# A nanobody at the helices and loops of TfoX

The most distinctive residue at this site on competence protein TfoX, from Bacilli, is a helical glutamine that the starting nanobody (VHH) meets with both CDR1 and CDR3. All structures and outcomes here are computed from models of the interface, not measured.

Target sequence, possibly a single domain: MKISDMKNLGAINEEKLNSVGIKSAEELQSIGTEKAYLLVKDLVDDEACLHFLYALEGAIQDIPKKDLTDQQRTELRKLYQRAK

Starting nanobody: QVQLQESGGGTVQPGGSLKLSCSAAPESTISNHYMGWFRQAPGQEREFVAGISATGRLAYYADSVKGRFTISRDNAMNAVYLQMNSVKAEDTAVYYCAAPVLALGVTSPESYAYWGQGTQVTVSS

Predicted complex (target, then binder):
């Protein structure tokens, strides 16, 4: 399955993820939200934002990012702050 | 908190089939959670078997079970399943279902926050 076939992730996100070696939904599941975010931030887009973290987690969970739980959002905010 | 309980374990002959279930308590909705199946044989570390996204649309399998096992879910029943076909002696283990808070690496047991108690699968002649 292509990255752009996942929820929350379009062609631009797919291009960024592909450029760091994440080319499929299977690969994104294996590497996980945190490592995918850090690879893109470190190698492609230093301004990667919290919304990108929400999009990645929602994509792996296969839910719209707006439907993430409060607990999930809290943990993603902690991850975002640690990565700054 | 998510409380998980596996069932469906037992003895099966090589080449046979068995279906495992993982249920959450009614107060513990799993429909928003990526879910994983892991297994542990005596003297071994816990090993990833299969994972499934919250909606069931995305599935991921360890190479050792790909083509033989199928993960599925029924969110109305608050349950996840592992259909085990063409089983081998190497599949003998205690099988656990698990849920993470975040999908930080779906094959890594360390990424999972909630675990069931496990169900024994024994493959023997």
């Amino acid at each position: 399955m292509k990255i752009s076939d996942m929820k929350n992730l379009g062609a631009i996100n797919e291009e960024k993820l592909n450029s760091v070696g994440i080319k499929s939904a299977e690969e994104l599941q294996s590497i996980g939200t945190e490592k995918a975010y850090l690879l893109v931030k470190d190698l492609v887009d230093d301004e990667a934002c919290l919304h990108f973290l929400y999009a990645l987690e929602g994509a792996i969970q296969d839910i719209p990012k707006k439907d993430l739980t409060d607990q999930q959002r809290t943990e993603l905010r902690k991850l975002y702050q640690r990565a700054k | 908190q998510v409380q998980l309980q596996e069932s469906g374990g037992g003895t099966v002959q090589p080449g046979g089939s068995l279906k495992l279930s993982c249920s959450a308590a009614p107060e513990s909705t799993i429909s928003n959670h990526y879910m994983g199946w892991f297994r542990q044989a005596p003297g071994q570390e816990r090993e990833f078997v299969a994972g499934i996204s919250a909606t069931g649309r995305l599935a991921y399998y360890a190479d050792s079970v790909k083509g033989r096992f199928t993960i599925s879910r029924d969110n109305a029943m608050n349950a996840v399943y592992l259909q085990m076909n063409s089983v081998k002696a190497e599949d003998t283990a205690v099988y656990y279902c698990a849920a993470p808070v975040l999908a930080l690496g779906v094959t890594s047991p360390e990424s999972y926050a909630y675990w069931g108690q496990g169900t024994q699968v024994t493959v023997s002649s």

Numbering is sequential along each chain, not an antibody scheme, and that glutamine is the target's Gln29. Each design makes one change to the baseline, the best design so far.

## CDR1 and CDR2

With p.Leu58Pro, the binder is expected to bind much less tightly. Its Leu58, in CDR2, rests against the target's Met1, whereas the proline design has no reliable pose. Proline removes a backbone NH and restricts the chain, so it may distort CDR2.

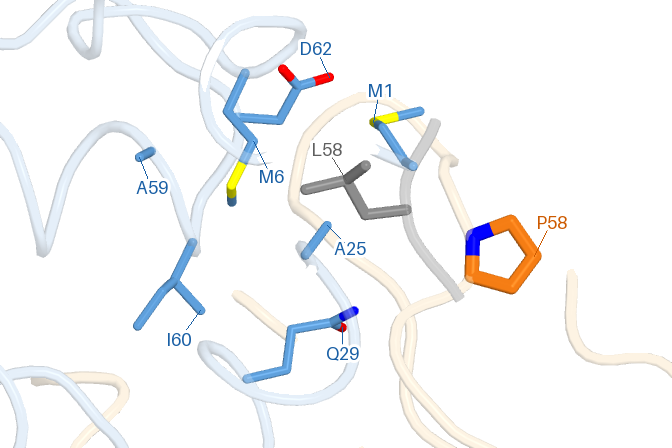
p.Leu58Pro laid onto the earlier pose near target Met1, Gln29 and Ile60, with the old side chain gray, the new one orange and target residues blue. These views use one predicted model apiece and draw its polar contacts as dashes; the text counts only contacts that most of the models share.

The variant p.Ala54Phe is predicted to be affinity-lowering. Both residues at this CDR2 position make a backbone-to-backbone hydrogen bond with target Gln61, and the ring adds contact with target Ile63. That brings no benefit, perhaps because bulk sits awkwardly where the two backbones meet.

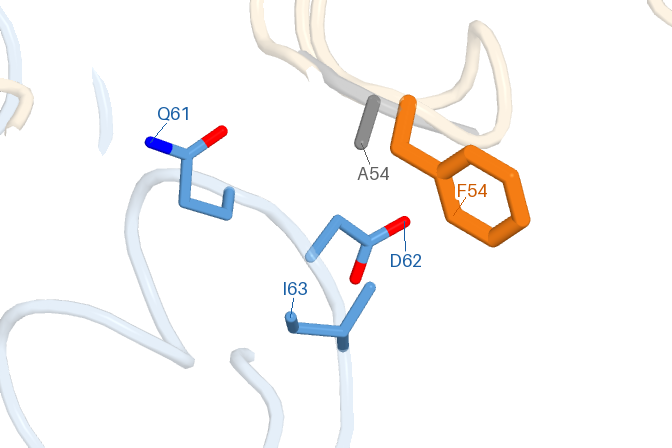
p.Ala54Phe beside target Gln61, Asp62 and Ile63.

The change p.Ser28Arg likely leaves complex formation unaffected. Neither serine nor arginine at this CDR1 position makes lasting contact with the target, so the baseline keeps serine.

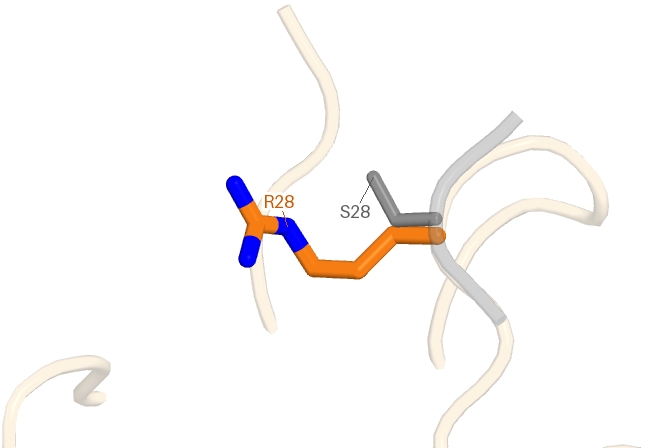
p.Ser28Arg, with no target residue close enough to draw.

Swapping in p.Tyr34Asn likely makes a far looser binder than the baseline. In CDR1, Tyr34 hydrogen-bonds to target Gln29, lies against Gln29 and Ile60, and has a backbone hydrogen bond with Gln61. Asparagine yields no trustworthy pose, presumably lacking the ring's reach and surface.

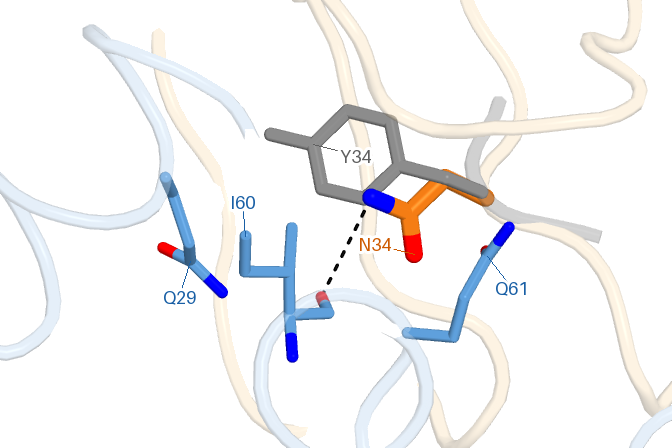
p.Tyr34Asn beside target Gln29, Ile60 and Gln61.

For p.Arg57Lys, the predicted effect on binding is unfavorable. Arg57, in CDR2, forms a salt bridge with target Asp62, hydrogen-bonds to the Asp5 backbone and leans on Met1, though it also sits near the like charge of target Lys7. Lysine only grazes Asp62, so keeping the charge does not keep the contacts.

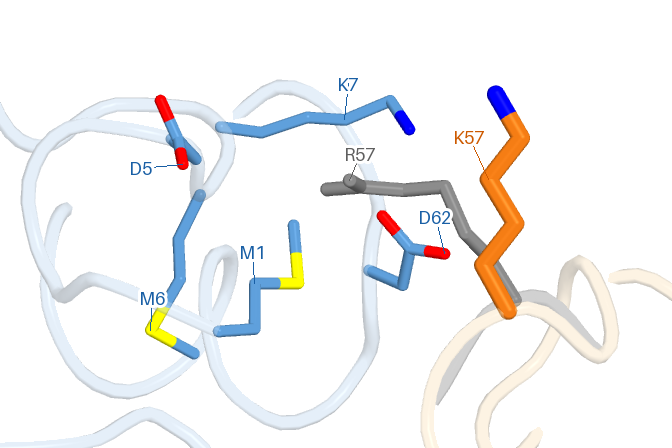
p.Arg57Lys among target Met1, Asp5, Lys7 and Asp62.

## CDR3 against the helices

The computed verdict on p.Ala103His is strongly destabilizing for binding. The binder's Ala103 uses its backbone to hydrogen-bond with target Thr33 and Glu57, and nestles against Ile60. No dependable pose emerges with histidine, which suggests that so close an approach leaves no room for a ring.

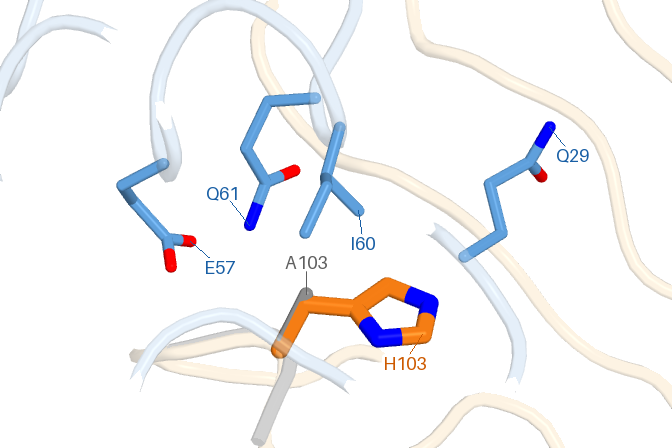
p.Ala103His beside target Glu57, Ile60 and Gln61.

With p.Val106Thr, the binder is expected to bind less tightly. Val106 lies against target Gln29 and pairs with it backbone to backbone. Threonine hydrogen-bonds to that backbone but loses the packing, as does the binder's Tyr34, and new contacts from binder Asn32 and Ser53 do not compensate. The shapes are similar, so valine's nonpolar surface probably matters.

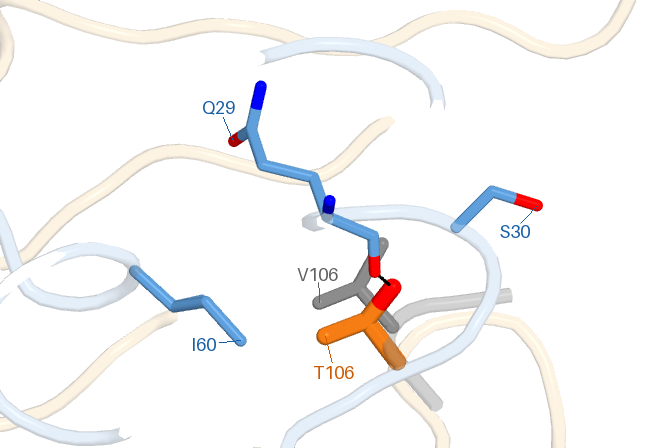
p.Val106Thr beside target Gln29, Ser30 and Ile60.

## Around the target's Gln61 and Asp62

The variant p.Ser53His is predicted to be sharply affinity-lowering. Ser53, in CDR2, only brushes target Ile60, Gln61 and Asp62, yet the histidine design cannot be placed with confidence. A lightly touching residue may still have little space to grow.

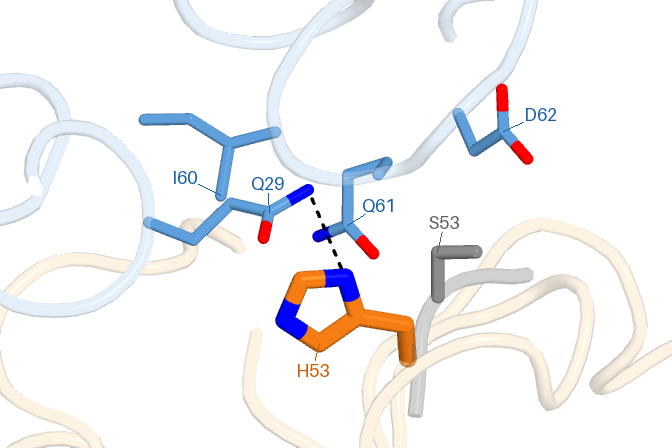
p.Ser53His facing target Ile60, Gln61 and Asp62.

The change p.Arg57Met likely favors complex formation, and it enters the baseline. Methionine gives up arginine's salt bridge and hardly reaches target Asp62. However, binder Ser53 now packs against Asp62 and hydrogen-bonds to it, while binder Val101 gains a backbone hydrogen bond with target Gln61. The benefit may come from these neighbors settling closer.

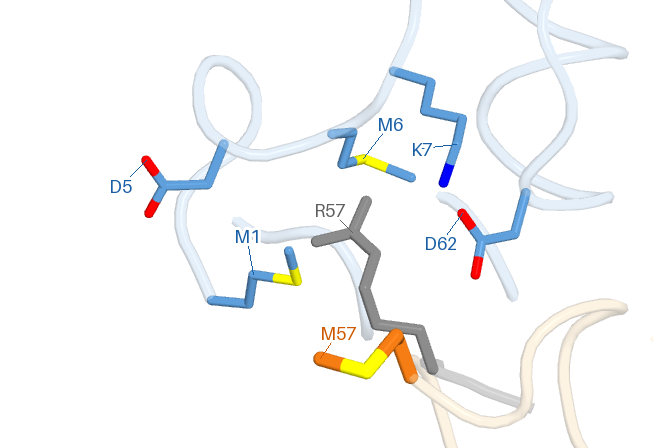
p.Arg57Met among target Met1, Asp5, Lys7 and Asp62.

Adding p.Asn32Thr likely makes a tighter binder than the baseline, so it is carried forward too. Either residue at this CDR1 position just skims target Gln61 and Ile63. Binder Met57 gains contact with target Met1, but the local contacts do not explain the result.

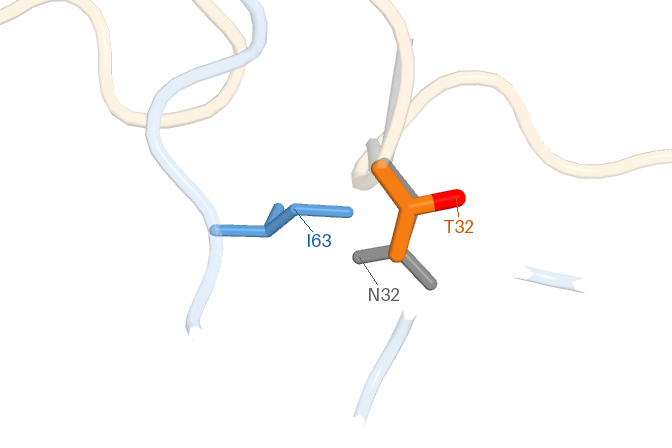
p.Asn32Thr near target Ile63.

For p.Leu58Phe, the predicted effect on binding is unfavorable. Where leucine meets only target Met1, the ring also reaches Met6, Ala25, Gln29 and Asp62. Meanwhile the binder's Tyr34 loses its hold on target Gln29 and Ile60, so the wider footprint seems to come at a valuable neighbor's expense.

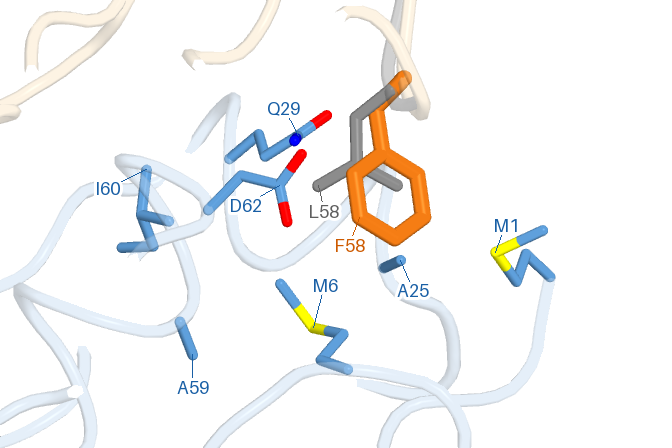
p.Leu58Phe among target Met1, Met6, Ala25, Gln29 and Asp62.

The computed verdict on p.Tyr34Leu is destabilizing for binding. Leucine keeps the contact with target Ile60 and the backbone bond with Gln61, and packs against Gln61 as well. It misses Gln29 altogether, which suggests that a hydrophobic side chain does only part of tyrosine's job.

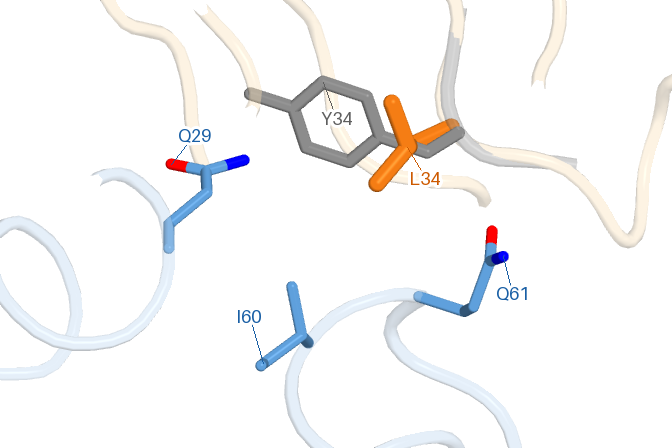
p.Tyr34Leu beside target Gln29, Ile60 and Gln61.

With p.Ala54Val, the binder is expected to bind far less tightly. Valine retains the backbone pairing with target Gln61 and adds packing on Gln61 and Ile63. But hydrogen bonds vanish between binder Ser53 and target Asp62, and between binder Ala103 and target Thr33. As with phenylalanine, extra bulk here appears to spoil the fit.

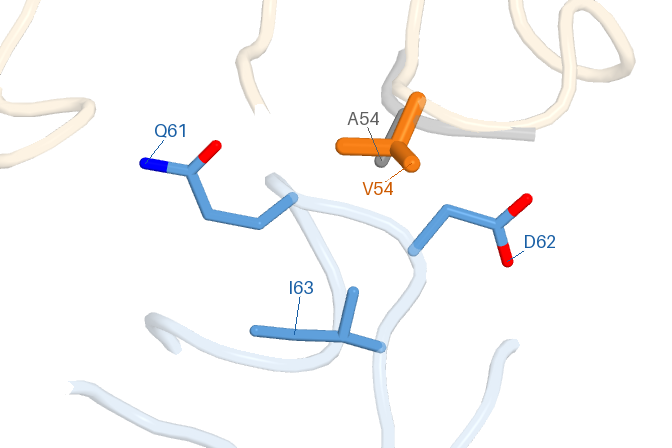
p.Ala54Val beside target Gln61, Asp62 and Ile63.

The variant p.Ala59Thr is predicted to be strongly affinity-enhancing, and it joins Met57 and Thr32 in the baseline. In CDR2, alanine scarcely touches target Gln29, and threonine only skims Gln29 and Glu26. Next door, though, binder Leu58 now packs against target Gln29 and Ile60. Threonine's branched side chain favors an extended backbone and may help position that leucine.

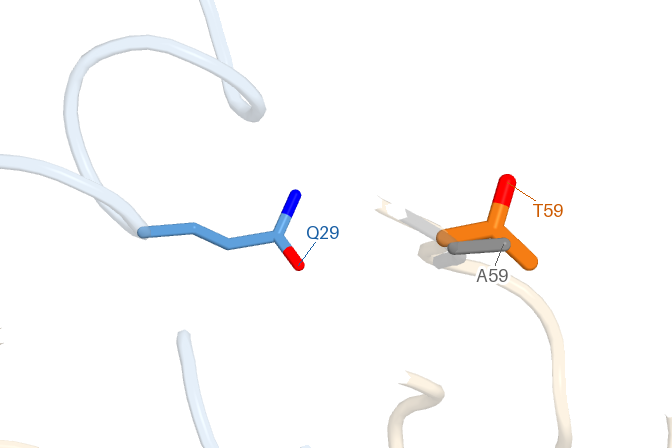
p.Ala59Thr near target Gln29.

## The hydrophobic contacts of CDR3 and CDR1

The change p.Leu102Lys likely disfavors complex formation strongly. Leu102, in CDR3, sits among target Glu57, Gln72, Glu75 and Leu76, and lysine keeps only Glu75. CDR3 picks up contacts with target Thr33 and Glu34, while CDR2 loses some with Asp62. Despite the nearby acids, this spot seems to prefer nonpolar packing to a positive charge.

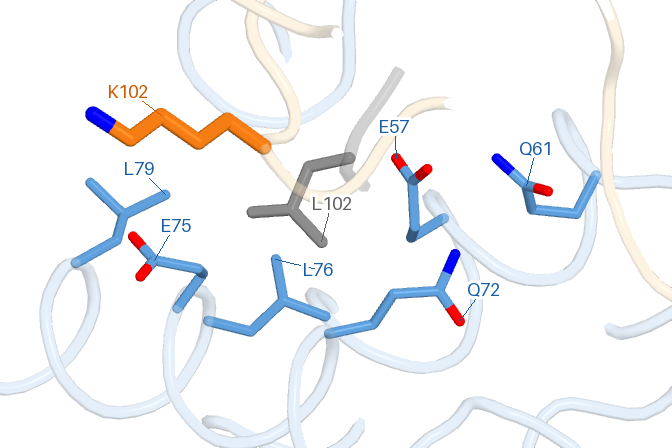
p.Leu102Lys among target Glu57, Gln72, Glu75 and Leu76.

Swapping in p.Tyr34Ile likely makes a much looser binder than the baseline. Like leucine, isoleucine touches target Ile60 and Gln61 but not Gln29. Binder Tyr60 gains a hydrogen bond to Gln29, yet binder Leu58 leaves target Ile60 and CDR2 loosens from Asp62. Tyrosine's combination of ring and hydroxyl looks hard to replace.

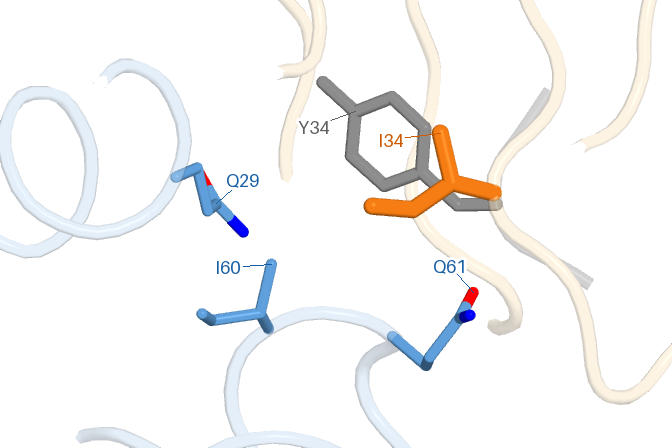
p.Tyr34Ile beside target Gln29, Ile60 and Gln61.

For p.Leu104Ile, the predicted effect on binding is very unfavorable. Leu104, in CDR3, lightly touches target Ile31 through Glu34 and Leu79, whereas isoleucine packs against Glu34. Binder Ala103 loses a backbone hydrogen bond with target Thr33, and binder Leu58 loses target Ile60. Branching nearer the backbone may nudge the loop out of place.

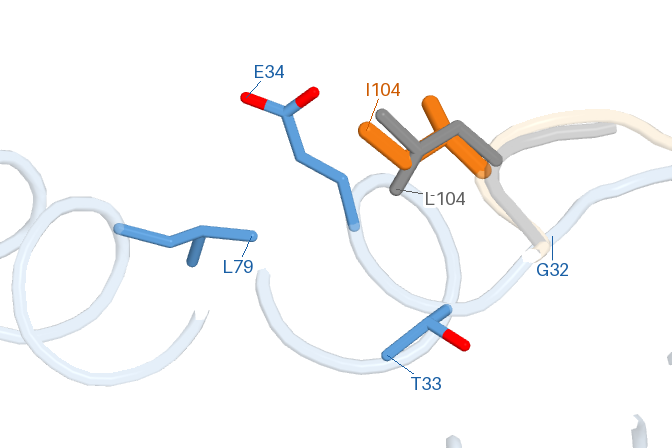
p.Leu104Ile near target Gly32, Thr33, Glu34 and Leu79.

## CDR2 near the target's N-terminus and Glu26

The computed verdict on p.Met57Lys is neutral for binding, so methionine stays. By now Met57 lies against target Met1 and Asp62. Lysine keeps Met1 and hydrogen-bonds to the target's Asp5 backbone, while CDR2 sheds some contact with Asp62 and Gln29. Lysine trails arginine in the starting design but matches methionine here, so charge alone cannot explain this position and context probably matters.

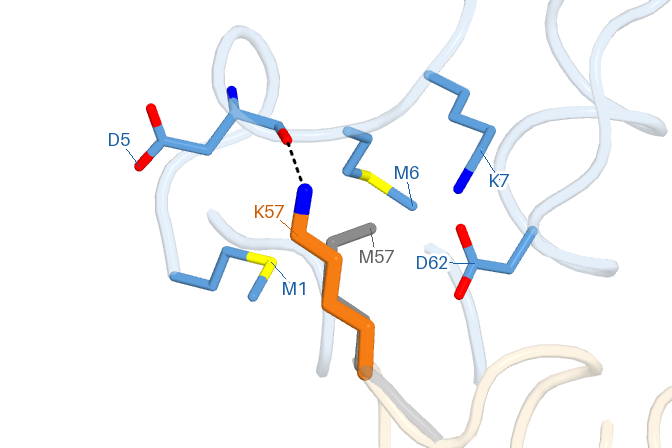
p.Met57Lys among target Met1, Asp5, Lys7 and Asp62.

With p.Tyr60Pro, the binder is expected to bind less tightly. Tyr60, in CDR2, rests on target Glu26, while proline merely grazes Gln29. Despite a few gains elsewhere, binder Tyr34 loses its hydrogen bond to Gln29, and both it and Leu58 leave target Ile60. Proline probably disturbs the strand as well as removing the ring.

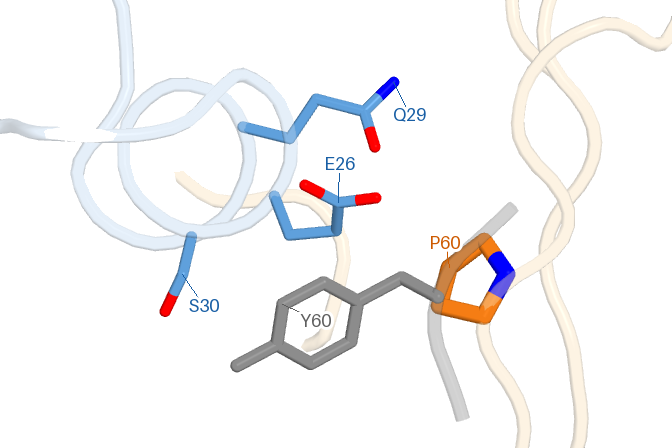
p.Tyr60Pro near target Glu26, Gln29 and Ser30.

## The whole interface

The best design combines p.Asn32Thr, p.Arg57Met and p.Ala59Thr. It is predicted to bind far better than the starting nanobody, with a confidently modelled interface.

Final sequence: QVQLQESGGGTVQPGGSLKLSCSAAPESTISTHYMGWFRQAPGQEREFVAGISATGMLTYYADSVKGRFTISRDNAMNAVYLQMNSVKAEDTAVYYCAAPVLALGVTSPESYAYWGQGTQVTVSS

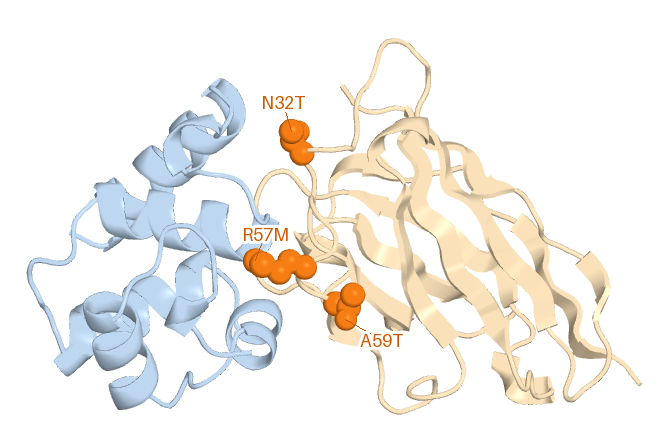
The whole final complex, with the target pale blue, the binder pale orange and side chains that differ from the start as orange spheres.

The predictions favor a binder that surrounds the target's Gln29 and Ile60. That calls for tyrosine at binder position 34 to pack and hydrogen-bond, leucine at 58 and nonpolar valine at 106, with tyrosine at 60 covering target Glu26. In CDR3, they favor leucine at 102 against target Leu76 and its neighbors, and leucine over isoleucine at 104.

Where the chains approach closely, small residues are preferred: binder Ser53 and Ala54 at target Gln61 and Asp62, and binder Ala103 at target Thr33 and Glu57. Threonine at binder positions 32 and 59 appears to help indirectly, and position 57 works with methionine or, in the final setting, lysine, without needing a salt bridge.

The models argue against bulk at binder positions 53, 54 and 103, proline at 58 or 60, and lysine at 102. They also warn against trading Tyr34's hold on target Gln29 for more contacts elsewhere.